# Mutational analysis of a minibinder against a TOBE domain-containing protein

The target was a TOBE domain-containing protein from a Candidatus Competibacteraceae bacterium.

Target sequence: MKISARNQFKGRATVLHIGKINADVSVDIGGGDRITASITSKSLEYLGIRDGVDVYALVKASSVMVMAAGTPLRLSARNQLRGIVVKCQKGTVNSEVAIQLAGGETMTAIITNESMDALELSEGTEAIAVFKSTGVILGVTL

Starting minibinder sequence: SEERKELIFILSILYFNFEANAGESPRMDKALPRLEKILKNPEGSTEQEMIDLIMESMDAYDEFMEELEKEEAQ

Folding the sequences together gives this model.
Amino acid sequence: MKISARNQFKGRATVLHIGKINADVSVDIGGGDRITASITSKSLEYLGIRDGVDVYALVKASSVMVMAAGTPLRLSARNQLRGIVVKCQKGTVNSEVAIQLAGGETMTAIITNESMDALELSEGTEAIAVFKSTGVILGVTL
Amino acid sequence: SEERKELIFILSILYFNFEANAGESPRMDKALPRLEKILKNPEGSTEQEMIDLIMESMDAYDEFMEELEKEEAQ
């Protein structure tokens, strides 16, 4: 179960790169999708993250952007996950959009009402959830 | 409750990430004792208090990571 302002995904970690202060970790969340996390080397070491470790990836819903599936745009954001919109709910200023990924989990985005209108999102619309790898927080289950 | 368990789990993820980076971010350092207090006695906090601290902590984490990106770009 997910709390509406936050996204939580369980997956298996693969360490892609360990730099001086940052490390890149790929999290296989199933359904052919992966979440890339860029965390500090201190966090990688402290949490004991290495290839094959089960991790949880946390992503703040307000950090998730939404693009239309056919957008001809290349982005620097490392995470671009394709899915189907299963919920659209306008609030006073912001809208909540839930995008179901191939593995069955949902990614929730909180975007402006203006963006919701411009994207013409509705249930069944194909959309891309976009977020930065540095916005992904990793935890481990021991 | 199931919601409460999930909140406590998220708080623990934040705590360990903040502890791993202790001394690196004033906002994260300020949140550490609050995270620890709740994790030691979850019954002493409401679900709303947990949610509020989670959101504040995730904002602090994002700020920390943005500062790191800027420093690397220099």

Every structure and binding outcome described here was predicted by computation rather than measured.

## The first helix and the target's R6

The starting design served as the first template, the best sequence so far against which a variant was compared. The mutation I10F replaced an isoleucine in the binder's first helix that rested against the target's R6 and L58. The sequence containing I10F was predicted to bind more loosely and was set aside. Phenylalanine met the same residues, so its larger ring apparently added bulk without finding a new partner.

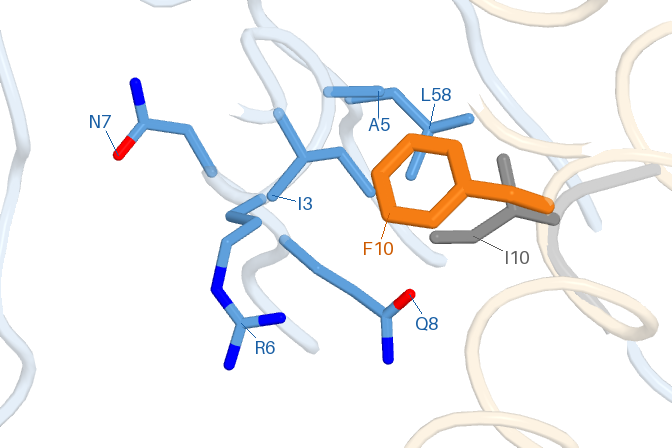
The I10F mutation near the target's R6, Q8 and L58, with the old side chain in gray, the new one in orange and target residues in blue. The close-ups each come from a single predicted structure, whose polar contacts are dashed; only those that persist from model to model count as bonds in the text.

## The two helices near the target's Q8 and T134

The next variant combined E6V and M65I. The binder's E6 grazed the target's Q8, while M65, in the third helix, lay against the target's I39 and T134. Compared with the template, this variant had weaker predicted binding and was not kept. The valine only brushed R6 and Q8, and the isoleucine no longer reached I39. The binder's F9 also lost the target's T141, and its E69 lost a salt bridge to K132. Methionine's reach may have mattered, but the two mutations could not be judged separately.

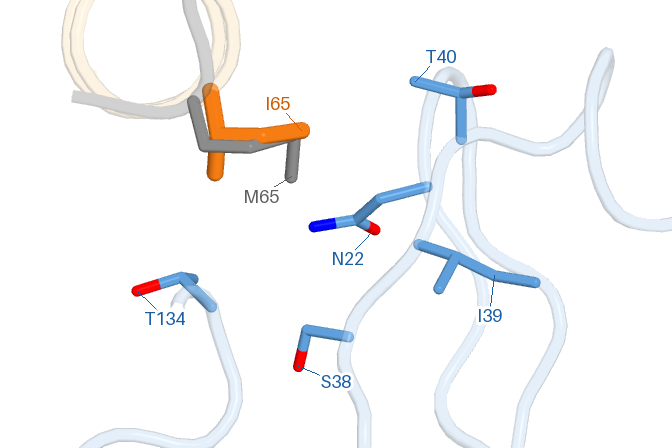
The M65I mutation beside the target's I39, T40 and T134.

E69Q removed the charge from a third-helix glutamate that formed a salt bridge with the target's K132 and both touched and hydrogen-bonded to T134. The mutation appeared neutral for predicted binding, and the template stood. Glutamine kept only a faint contact with T134, and the binder's N17 drew away from the target's I137. The glutamate's polar interactions therefore seemed dispensable.

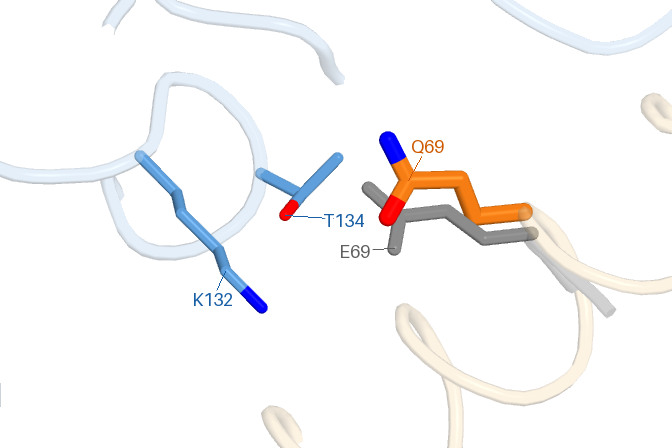
The E69Q mutation with the target's K132 and T134.

## The first helix from the target's K2 to Y46

L7D placed an acid where the binder's leucine had leaned on the target's I3. Put simply, the mutation made the binder hold more tightly in the prediction, and this variant became the template. The aspartate formed a salt bridge with the target's R6. That charge pairing probably outweighed the loss of the leucine contact, along with those between the binder's F9 and the target's Q8 and between N17 and I137.

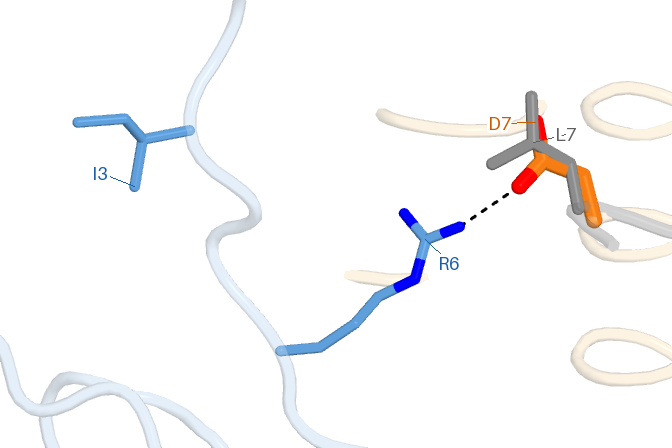
The L7D mutation with the target's I3 and R6.

Further along the helix, A20V enlarged an alanine that sat against the target's Y46. The sequence containing A20V was expected to bind more loosely and was discarded. Valine touched both K42 and Y46, and the binder's F9 regained Q8. However, the binder's N17 lost its hydrogen bond to S43, E19 left Y46, and N21 no longer nestled against T40. The branched side chain probably pushed this stretch of helix away from the target.

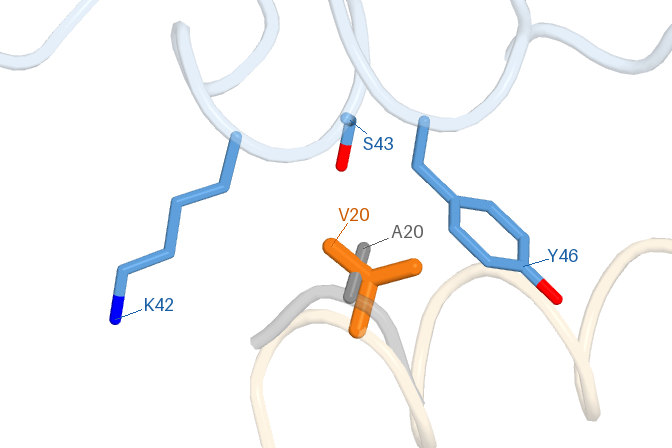
The A20V mutation beside the target's K42, S43 and Y46.

E6N exchanged the binder's glutamate, which only skimmed the target's Q8, for a shorter, neutral amide. Set against the template, the variant was predicted to bind more tightly, and it took over that role, carrying L7D with it. The asparagine hydrogen-bonded to Q8. An amide can both donate and accept hydrogen bonds, and this one was apparently of a suitable length to turn a glancing contact into a specific one.

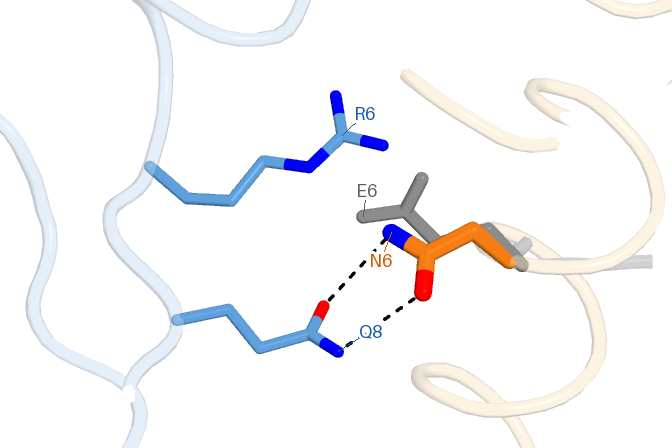
The E6N mutation with the target's R6 and Q8.

E3K reversed the charge of a residue near the binder's amino terminus that had formed a salt bridge with the target's K2. The reversal seemed to have little effect on predicted binding and was not adopted. Lysine found no stable partner, and the binder's M65 lost a contact with the target's T40. A salt bridge at the rim of an interface competes with water, which may explain why this one counted for little.

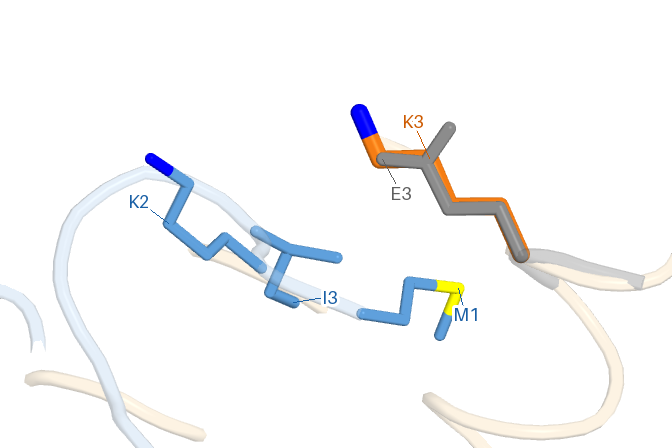
The E3K mutation near the target's M1, K2 and I3.

A20Q introduced a long polar side chain in place of the binder's alanine against the target's Y46. This made the modelled binder hold far less tightly, and alanine was retained. Glutamine still touched Y46, but the binder's N17, E19 and N21 lost the same interactions as with valine. Because side chains of different chemistry caused the same disturbance, lack of room was the likeliest cause.

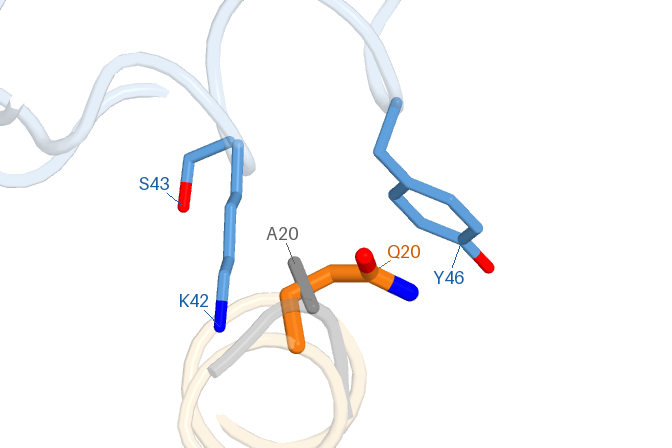
The A20Q mutation beside the target's K42, S43 and Y46.

I10Q put a polar residue in place of the binder's isoleucine on the target's R6 and L58. The sequence containing I10Q was predicted to bind more tightly and became the template. Glutamine preserved the contacts with both residues and added hydrogen bonds to R6 and Q8, while the binder's I54 came to rest against R6. The site apparently suited a side chain with a nonpolar stem and a polar tip, which neither isoleucine nor phenylalanine offered.

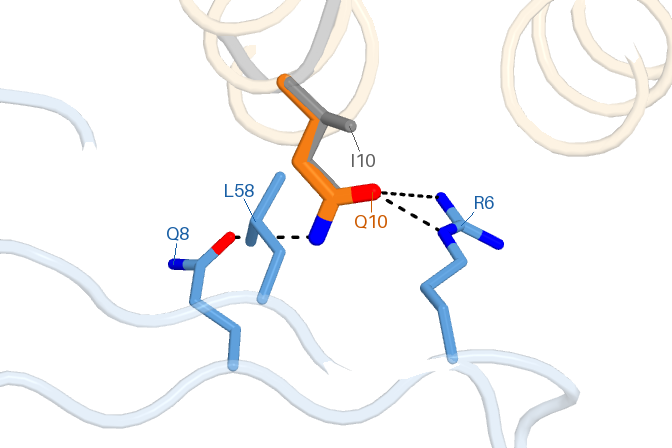
The I10Q mutation with the target's R6, Q8 and L58.

## The third helix and the target's K60 and K132

D59N neutralized a binder aspartate that formed a salt bridge with the target's K60. The variant and the template were predicted to bind about equally, so the aspartate stayed. Asparagine hydrogen-bonded to the same lysine. The binder's D62 also paired with K60, which may have made a second negative charge unnecessary.

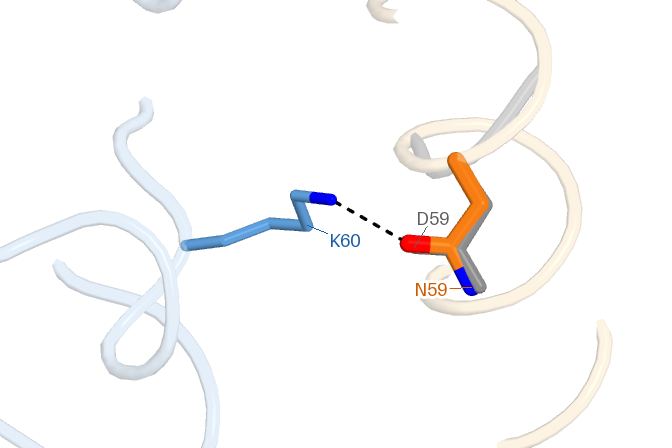
The D59N mutation with the target's K60.

E66D shortened a binder glutamate that had no consistent contact with the target. The mutation appeared to leave predicted binding where it was and was not carried forward. The aspartate formed a salt bridge with the target's K132, and the binder's M55 shifted from the target's A5 to S4. Together with E69Q, this suggested that pairing with K132 contributed little.

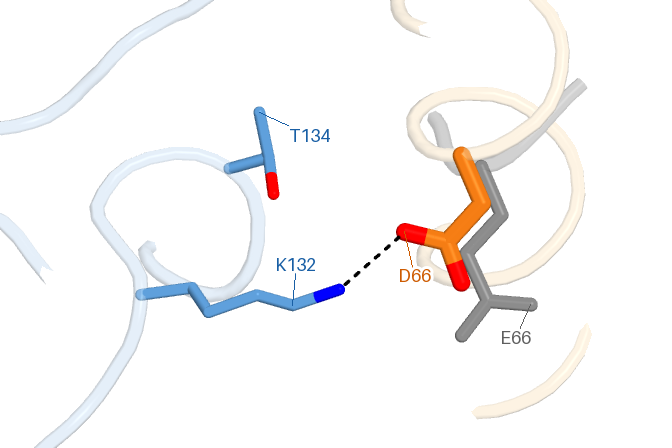
The E66D mutation near the target's K132 and T134.

## The first helix along the target's S43 and Y46

N17A truncated a binder asparagine that hydrogen-bonded to the target's S43 and to the backbone of L138. In the model, the binder held about as firmly as before, and the template was unchanged. Alanine only brushed S43 and I137, while the binder's A20 settled against S43. The hydrogen bonds may have done little more than repay the cost of removing water from the amide. Their loss alone was thus unlikely to explain the results at position 20.

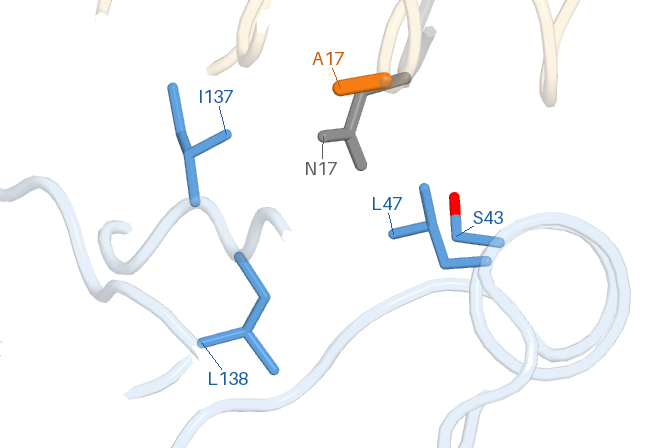
The N17A mutation near the target's S43, I137 and L138.

F16Q and E19K were introduced together, replacing two binder residues that both lay against the target's Y46. The sequence containing them was predicted to bind more tightly and was adopted as the template. Both new side chains stayed on Y46, and Q16 also reached the target's L47 and L142. A flexible glutamine may have fitted this surface better than a rigid ring, and lysine may have suited the face of the tyrosine, but neither mutation was tested alone.

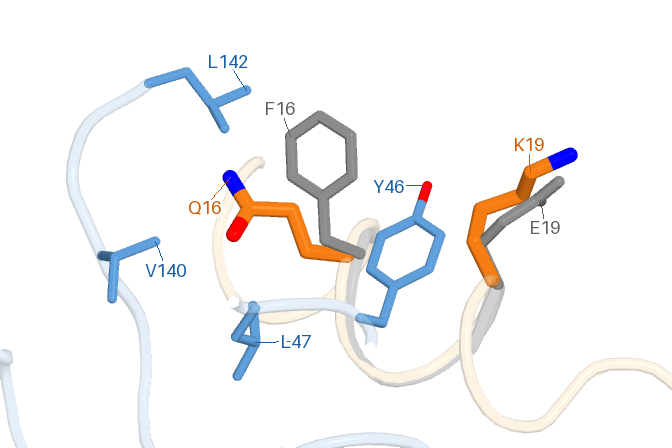
The F16Q and E19K mutations with the target's Y46, L47 and L142.

K19F then replaced the binder's new lysine, which rested on the target's Y46, with an aromatic ring. Relative to the template, predicted binding was much the same, and lysine was kept. Phenylalanine also lay against Y46 and gained no other partner. The position seemed to tolerate quite different side chains, with no particular need for a positive charge.

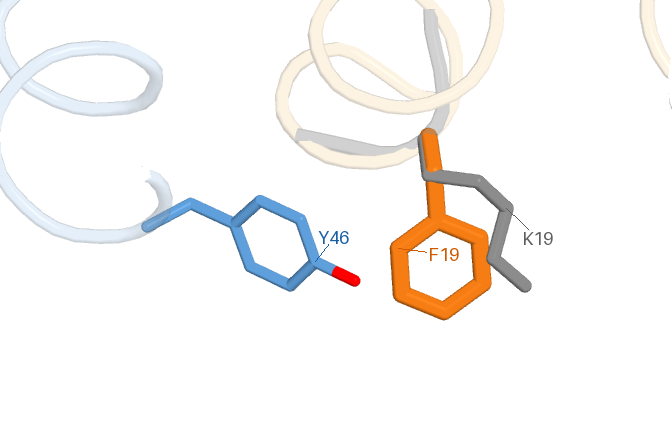
The K19F mutation with the target's Y46.

N17Y substituted a large aromatic residue for the binder asparagine that bonded to the target's S43 and L138 backbone. The mutation appeared to harm predicted binding severely and was rejected. Tyrosine pressed against I39 and S43 without those hydrogen bonds. Elsewhere, the binder's Y61 gained a hydrogen bond to the target's V136 backbone, Q10 lost its close packing with R6, and M55 moved from A5 to S4. Since alanine had been tolerated, the likely problem was bulk that disturbed the seating of the binder.

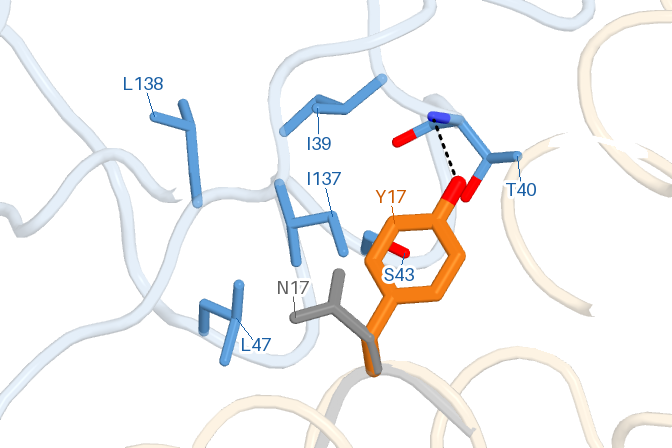
The N17Y mutation among the target's I39, S43, I137 and L138.

## The third helix over the target's L58

I51L and M58A were combined in the binder's third helix. I51 made only light contact with the target's R6, whereas M58 spread across R6, L58, V59, K60 and I137. The pair made the binder hold less tightly in the prediction and was dropped. Leucine brushed R6 much as isoleucine had, but alanine reached only K60. The surface vacated by methionine was the more plausible cause, although no variant isolated it.

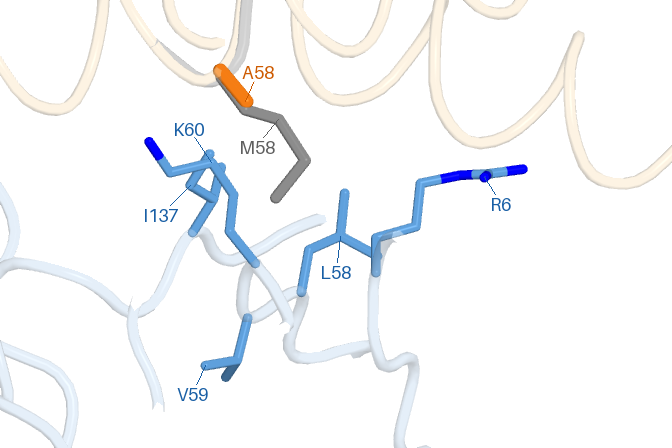
The M58A mutation with the target's R6, L58, V59, K60 and I137.

## The target's Y56 and the flanks of the interface

F9T removed a first-helix ring that lay against the target's Y56 and T141. The sequence containing F9T was predicted to bind with about the same strength, so the template remained. Threonine kept Y56 but not T141. The binder's I13 also came into contact with Y56, and its Q16 hydrogen-bonded to the target's V140 backbone, adjustments that may have compensated for the missing ring.

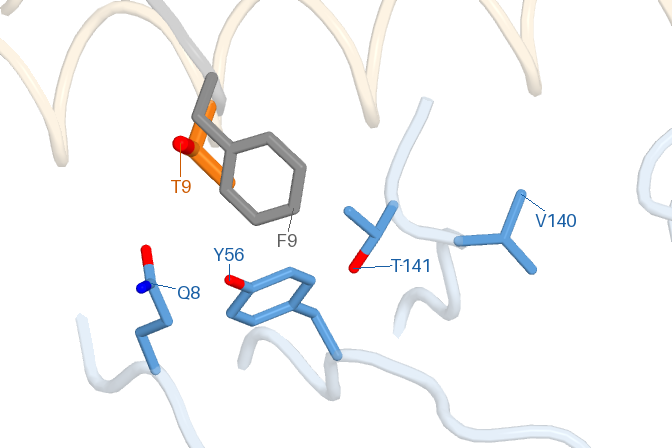
The F9T mutation near the target's Y56, V140 and T141.

F9Y and A20F enlarged two binder residues, the phenylalanine on the target's Y56 and T141 and the alanine on Y46. Compared with the template, the variant had far weaker predicted binding and was not retained. Y9 stayed on Y56 and hydrogen-bonded to the backbone of V140 and T141. F20 contacted S43, Y46 and L47, while the binder's Q16 lost L47. Crowding at position 20 would agree with the valine and glutamine results, though a contribution from F9Y could not be excluded.

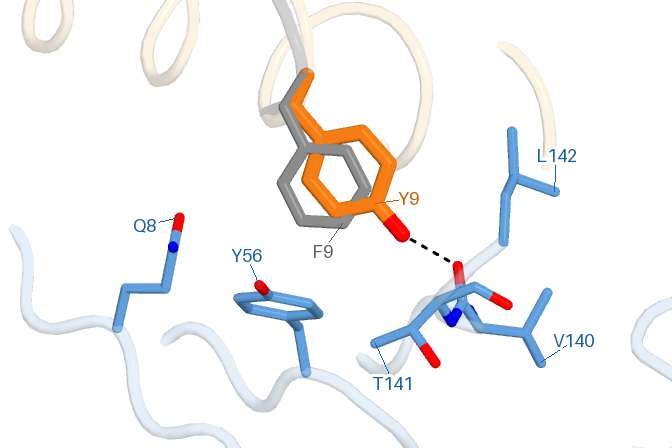
The F9Y mutation with the target's Y56, V140 and T141.

D7E lengthened the binder acid paired with the target's R6, and the accompanying E72L replaced a third-helix glutamate that hydrogen-bonded to the target's N22. Together they seemed neutral for predicted binding, and neither was kept. E7 maintained the salt bridge, L72 lay against I21 and N22, and the binder's E69 lost touch with T134. Either acid may serve at position 7, although opposing effects of the two mutations could have cancelled.

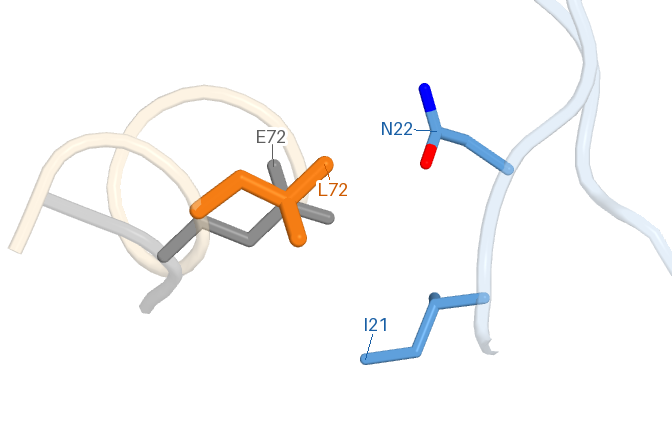
The E72L mutation with the target's I21 and N22.

## What the target wants from a binder

The best design carried E6N, L7D, I10Q, F16Q and E19K, all in the first helix. It was predicted to bind far more tightly than the starting sequence, and its interface was modelled with confidence.

Best design: SEERKNDIFQLSILYQNFKANAGESPRMDKALPRLEKILKNPEGSTEQEMIDLIMESMDAYDEFMEELEKEEAQ

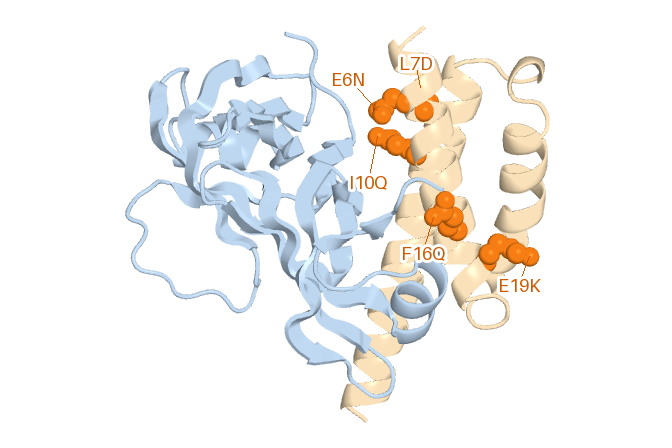
The whole complex, with the target in pale blue, the binder in pale orange and the side chains that differ from the start as orange spheres.

The predictions favored polar partners for the target's R6 and Q8: asparagine at binder position 6, an acid at 7 and glutamine at 10. Along the target's Y46, they favored glutamine at 16 together with lysine at 19, where phenylalanine did about as well. Position 20 was best left as alanine, and position 17 accepted asparagine or alanine.

The nonpolar part of the interface included the binder's I13 on the target's L58 and G139, M58 across L58 and I137, and M65 on I39 and T134. The predictions supported keeping both long methionines, although each was changed only alongside another mutation. I13 was never varied, nor were the binder's N21, E24, Y61, D62 and F64, which also contacted the target.

Individual salt bridges at binder positions 3, 59, 66 and 69 made little predicted difference, and position 9 did not require a ring. The changes to avoid were aromatic bulk at positions 10 and 17 and any enlargement of alanine 20, where extra side-chain volume consistently accompanied weaker predicted binding.